The site on this DUF3572 domain-containing protein, from the Rhizobium/Agrobacterium group, mixes exposed hydrophobic side chains with charged ones across helices and loops. A binder has to cover the greasy patches while giving partners to the polar groups it takes out of water. Here the binder is a nanobody, numbered sequentially along its chain rather than by an antibody scheme.

Target sequence: MPREPDYNRRNSADAEETAAAILGWLANEPDMLGRFLALSGLQPNQLRGAVNDPGFLSGMIDFLMGHEPTLLAFCEATGTKPETVAAAWRHYSGPVSGEF

Starting nanobody: QVQLVESGGGSVQAGGSLRLSCAASGYTSSIYTMGWFRQAPGKEREGVAALRVRDGRAYYADSVKGRFTVSLDNAKNTVYLQMNSLKPEDTALYYCAASEGLPLRKGRPEGYAYWGQGTQVTVSA

At the start, binder Tyr32 in CDR1 and Arg52 in CDR2 converge on target Asp62, while CDR3 reaches from target Arg35 to Phe100. All structures and binding outcomes here are computational estimates, and none has been measured. Each mutant is made from, and compared with, the best design so far, called the reference.

## Mutant 1: Y59W + L104F

Binder Tyr59 in CDR2 rests on target Phe100. Binder Leu104 in CDR3 lies against target Leu42, Gly55 and Phe56, with a backbone hydrogen bond to Ser40.

Predicted binding is much stronger, and this mutant becomes the reference. Trp59 stays on target Phe100, while Phe104 keeps the leucine's contacts and adds packing against target Ser40, Ala50 and Asp53. Elsewhere, binder Arg52 and Asp55 meet target Trp89, and Arg52 hydrogen-bonds to target Ser93. The larger rings probably fill the site better, though neither mutation can be credited alone.

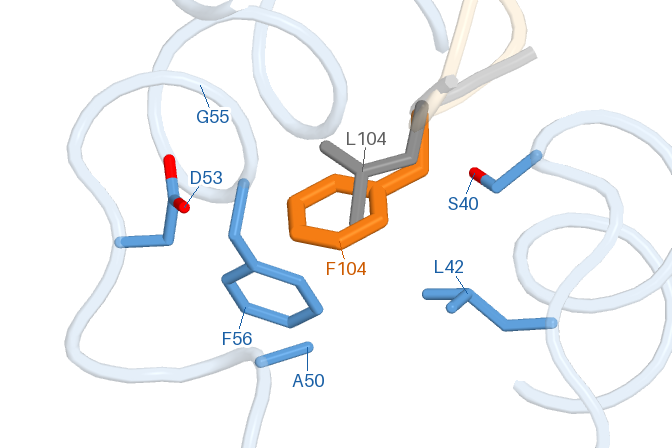
L104F is shown with the old side chain gray, the new one orange, and target Ser40, Leu42, Ala50, Asp53, Gly55 and Phe56 blue. Throughout, dashed lines are the polar contacts of just the one model drawn; the text goes by what most predictions agree on, which may be fewer bonds.

## Mutant 2: L102K + R105N

In CDR3, Leu102 touches target Asp62, and Arg105 forms salt bridges with target Asp53 and Glu99. The mutant is predicted to bind far more weakly. No reliable pose emerges. Neutral asparagine cannot replace those salt bridges, a plausible cost.

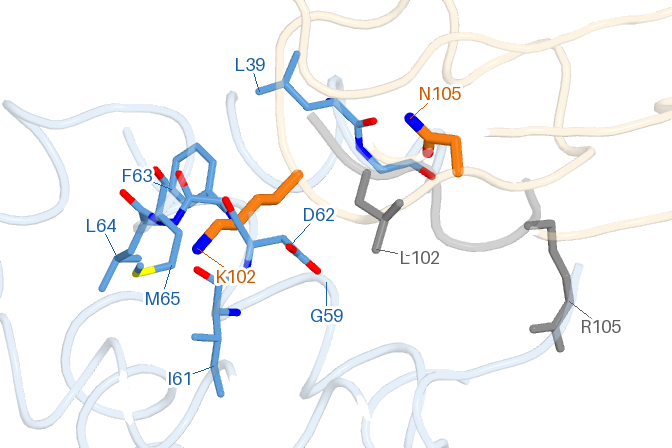
R105N and L102K are overlaid on the reference pose, with target Leu39, Ser40 and Asp62.

## Mutant 3: Y32G + P103F

Binder Tyr32 hydrogen-bonds to target Asp62 and touches Gly66, while Pro103 in CDR3 grazes target Leu39 and Ser40. By the model, this pair is much less likely to bind. Its placement is uncertain. Glycine removes the tyrosine's ring and hydroxyl, and losing proline may loosen CDR3.

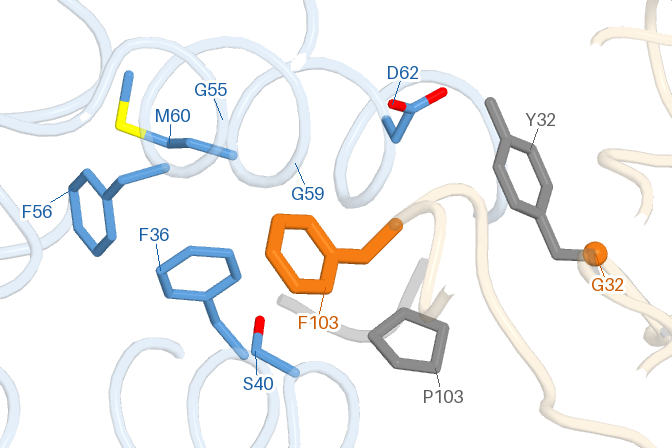
P103F and Y32G appear on the reference pose, with target Ser40, Phe56 and Asp62.

## Mutant 4: G101V + F104E

Gly101 in CDR3 just brushes target Leu39, and binder Phe104 covers the patch around target Leu42 and Phe56. Predicted binding is far weaker, with no dependable pose. Glutamate would bring negative charge onto a largely nonpolar surface beside target Asp53, which is probably unfavorable.

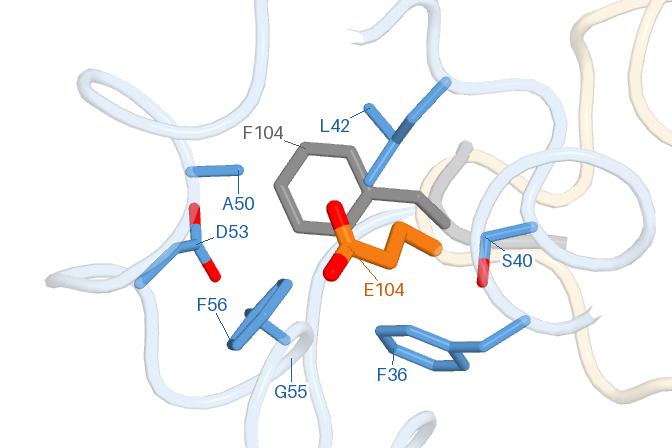
F104E is superimposed on the reference pose among target Leu42, Asp53 and Phe56.

## Mutant 5: D55P + L102W

Asp55 in CDR2 leans on target Trp89, and binder Leu102 on target Asp62. The model makes binding much less likely and cannot place the nanobody confidently. Proline may distort CDR2, or tryptophan may crowd the space near target Asp62.

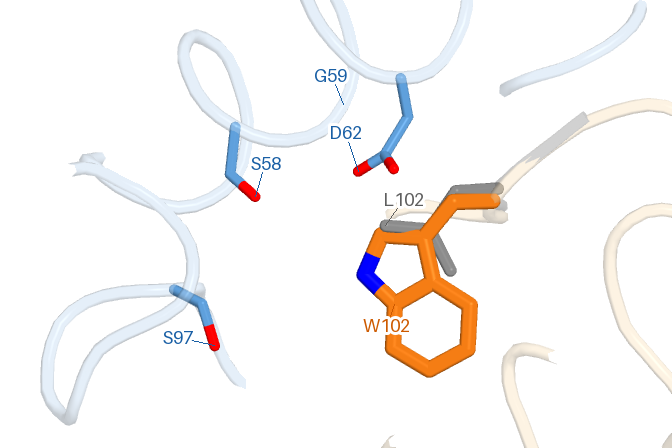
L102W is laid onto the reference pose beside target Ser58, Gly59 and Asp62.

## Mutant 6: L102Y + F104Y

Binder Leu102 sits against target Asp62, and the binder's Phe104 ring reaches target Ala50 and Asp53. With both as tyrosine, predicted binding is much weaker.

Tyr102 adds contact with target Phe63, and Tyr104 hydrogen-bonds to target Asp53 but no longer packs against Ser40. Binder Tyr32 also loses its hold on target Asp62 and Gly66. The new contacts may come at the price of more valuable ones.

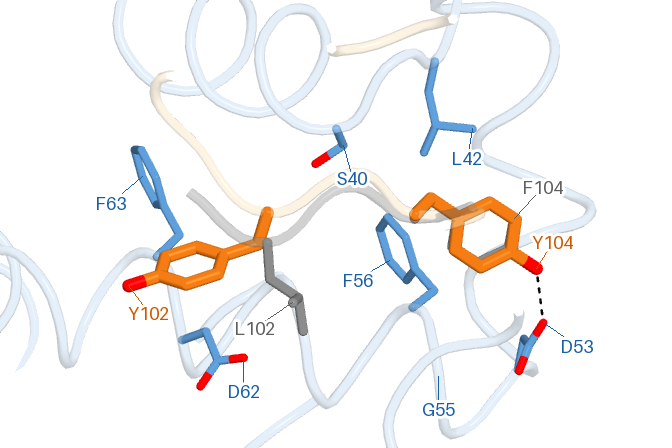
F104Y and L102Y are shown with target Ser40, Asp53, Asp62 and Phe63.

## Mutant 7: Y32W + R52V

Binder Tyr32 and Arg52 engage target Asp62 through a hydrogen bond and a salt bridge, and the arginine also contacts target Trp89 and Ser93. This mutant is far less likely to bind, by the model. No trustworthy pose results, perhaps because the target carboxylate loses both established polar partners.

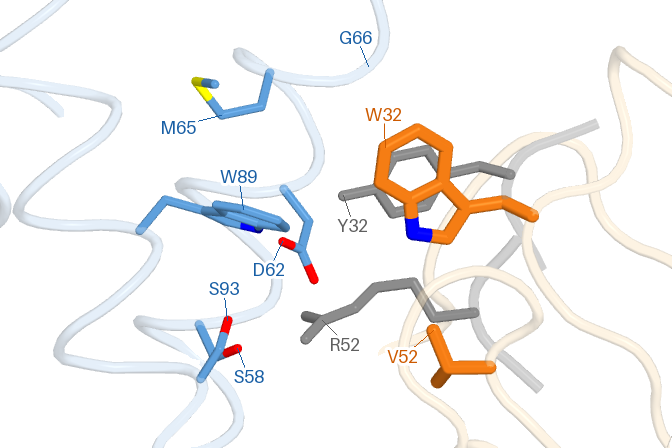
Y32W and R52V are drawn with target Asp62, Trp89 and Ser93.

## Mutant 8: R57S + K106R

Arg57 in CDR2 hydrogen-bonds to target Ser97 and the backbone of Ser93 and Gly94. Lys106 in CDR3 bonds to the backbone of target Glu99 and lies on Phe100.

Predicted binding is much weaker. Arg106 keeps the lysine's contacts and adds a bond to the target's Ser97 backbone, and binder Arg105 reaches target Phe100. Ser57, however, makes no lasting contact, a loss that likely outweighs the gains.

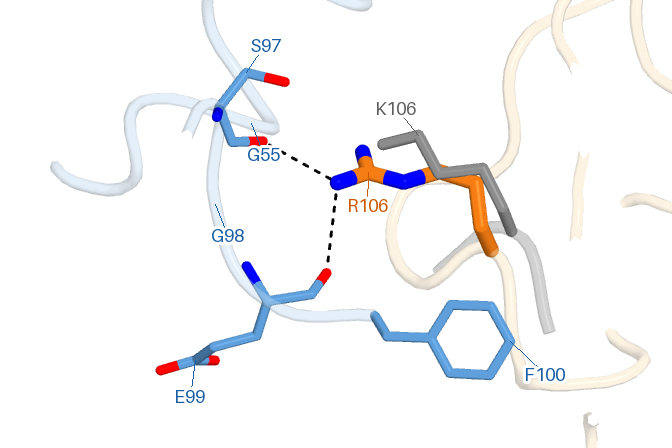
K106R is shown beside target Ser97, Glu99 and Phe100.

## Mutant 9: K106P + G111R

Binder Lys106 holds target Glu99 and Phe100, while Gly111 in CDR3 skims target Ala38 through Gly41. The pair is predicted to bind far more weakly, and its pose is unresolved. Proline has no hydrogen bond donor, and arginine may not fit where glycine sits.

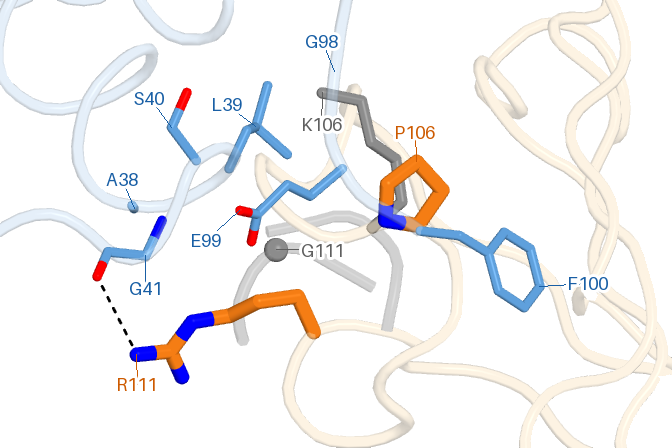
G111R and K106P appear with target Ala38 through Gly41, Glu99 and Phe100.

## Mutant 10: K106R + G111E

The same binder residues change: Lys106, at the target's chain end, and Gly111, near target Gly41. Binding is again much less likely by the model, with no reliable pose. Position 106 keeps its charge, so suspicion falls on replacing Gly111, although K106R is never tested alone.

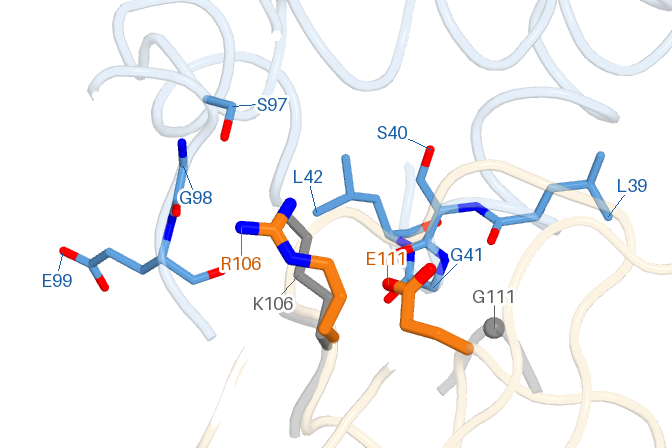
K106R and G111E are overlaid on the reference pose, with target Ser40, Gly41 and Glu99.

## Mutant 11: R57Y + P103D

Binder Arg57 bonds to target Ser93, Gly94 and Ser97, and binder Pro103 lightly touches target Leu39 and Ser40. Much weaker predicted binding follows, without a settled placement. Tyrosine probably cannot reproduce arginine's spread of hydrogen bonds, and aspartate lacks proline's backbone restraint.

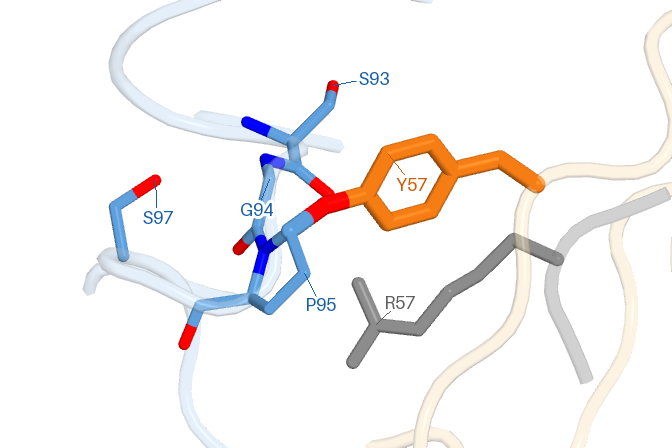
R57Y is drawn with target Ser93, Gly94, Pro95 and Ser97.

## Mutant 12: F104L + G107D

Binder Phe104 nestles against target Leu42 and Phe56, while Gly107 in CDR3 only grazes target Phe100. The mutant is predicted to bind much more weakly, and no clear pose forms. Returning to leucine may surrender packing, and aspartate may strain a turn suited to glycine.

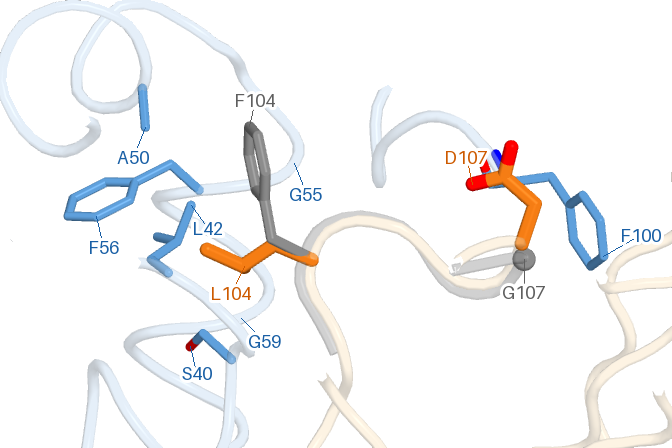
F104L and G107D are placed on the reference pose, with target Leu42, Phe56 and Phe100.

## Mutant 13: G101F + R105I

Binder Gly101 lies at the edge of target Leu39, and binder Arg105 pairs with target Asp53 and Glu99. By the model, binding is far less likely. The pose is uncertain. As in mutant 2, position 105 loses its charge, though added bulk at 101 could also be responsible.

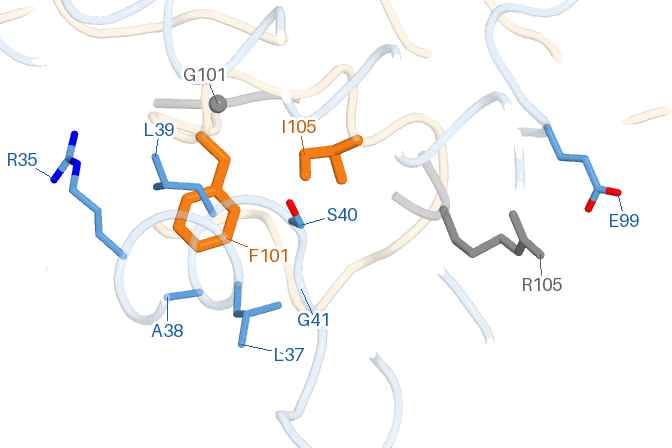
R105I and G101F are superimposed on the reference pose, with target Arg35, Leu39 and Glu99.

## Mutant 14: G101K + F104Q

Binder Gly101 scarcely meets target Leu39, whereas binder Phe104 packs broadly around target Leu42 and Phe56. Predicted binding is far weaker, with no convincing arrangement. Polar glutamine is probably a poor substitute for the ring, and lysine may crowd the loop.

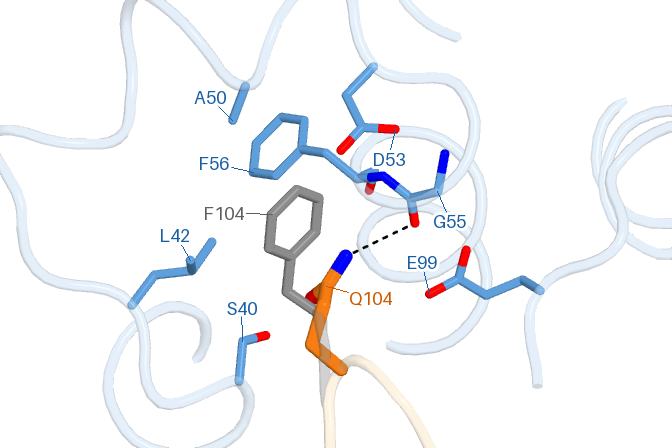
F104Q is shown among target Leu42, Ala50, Asp53 and Phe56.

## Mutant 15: F104M + G107A

Binder Phe104 covers the target's Leu42 patch, and binder Gly107 brushes target Phe100. Both replacements are nonpolar. The model finds this mutant much less likely to bind and gives no dependable pose. Hydrophobicity alone may be insufficient at 104, or even a methyl group may disturb the loop at 107.

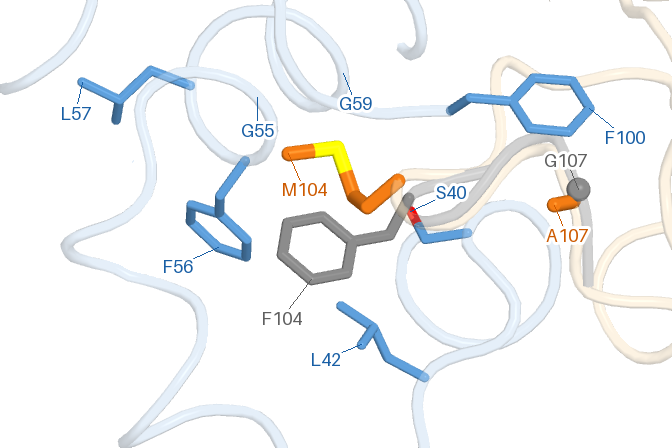
F104M and G107A are laid onto the reference pose, with target Leu42, Phe56 and Phe100.

## Mutant 16: R54Y + L102V

Arg54 in CDR2 lies against target Met65 and Trp89 and hydrogen-bonds to the Met65 backbone. Binder Leu102 touches target Asp62.

The mutant is predicted to bind much more weakly. Tyr54 keeps target Trp89 but loses Met65, and binder Asp55 leaves target Trp89. Val102 still touches target Asp62. Poorer CDR2 packing is a likely cause.

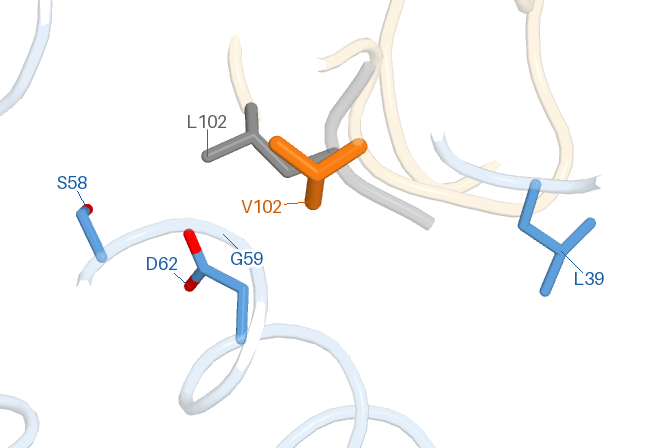
L102V is drawn with target Leu39, Ser58, Gly59 and Asp62.

## Mutant 17: R54L + L102S

Binder Arg54 again starts against target Met65 and Trp89, and binder Leu102 against target Asp62. Predicted binding is much stronger, and this mutant becomes the reference.

Leu54 packs against both target Met65 and Trp89, without arginine's backbone bond. Ser102 keeps contact with target Asp62 and adds a hydrogen bond to it, while binder Arg57 loses its bond to target Ser97. Leucine plausibly suits the nonpolar pair and a small hydroxyl the carboxylate, but their contributions cannot be separated.

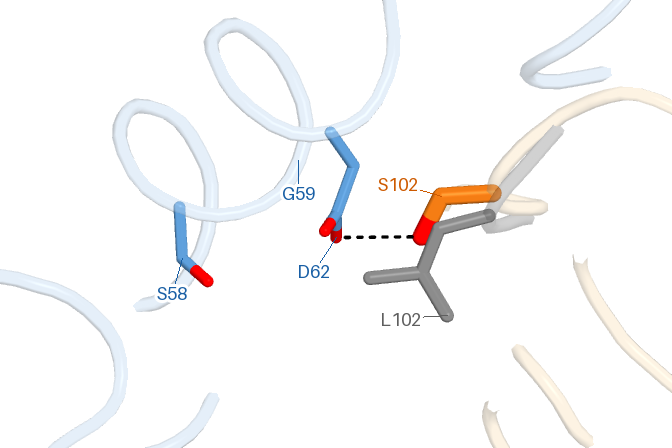
L102S is shown beside target Ser58, Gly59 and Asp62.

## The resulting design

Mutant 17 is the best overall, carrying R54L + Y59W + L102S + L104F. It is predicted to bind far more tightly than the starting nanobody, with a confidently modelled interface.

Final sequence: QVQLVESGGGSVQAGGSLRLSCAASGYTSSIYTMGWFRQAPGKEREGVAALRVLDGRAWYADSVKGRFTVSLDNAKNTVYLQMNSLKPEDTALYYCAASEGSPFRKGRPEGYAYWGQGTQVTVSA

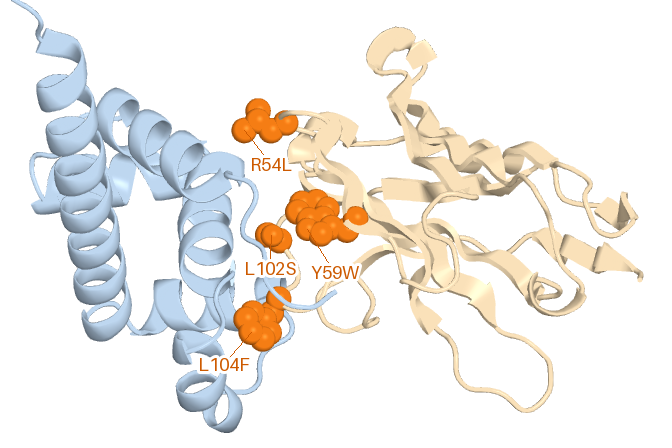
The whole final complex is shown with the target pale blue, the binder pale orange, and side chains that differ from the start as orange spheres.

## What this target wants

The predictions favor polar partners around target Asp62: binder Tyr32, positively charged Arg52 and small Ser102. Nearby they favor fitted hydrophobic packing, with binder Phe104 on target Leu42, Ala50 and Phe56, binder Leu54 on target Met65 and Trp89, and binder Trp59 on target Phe100.

Long charged side chains complete the modelled interface. Binder Arg57 bonds to the target backbone at Ser93 and Gly94, binder Arg105 and Lys106 engage target Glu99 and Phe100, and binder Glu100 pairs with target Arg35.

Because the mutations come in pairs, rules for single positions remain inferences. The predictions argue against polar side chains at binder position 104, large ones at 102, and removing Tyr32 or the arginines at 52, 57 and 105. They also favor keeping binder Gly101, Pro103, Gly107 and Gly111, which hardly touch the target but may give CDR3 the shape and clearance it needs.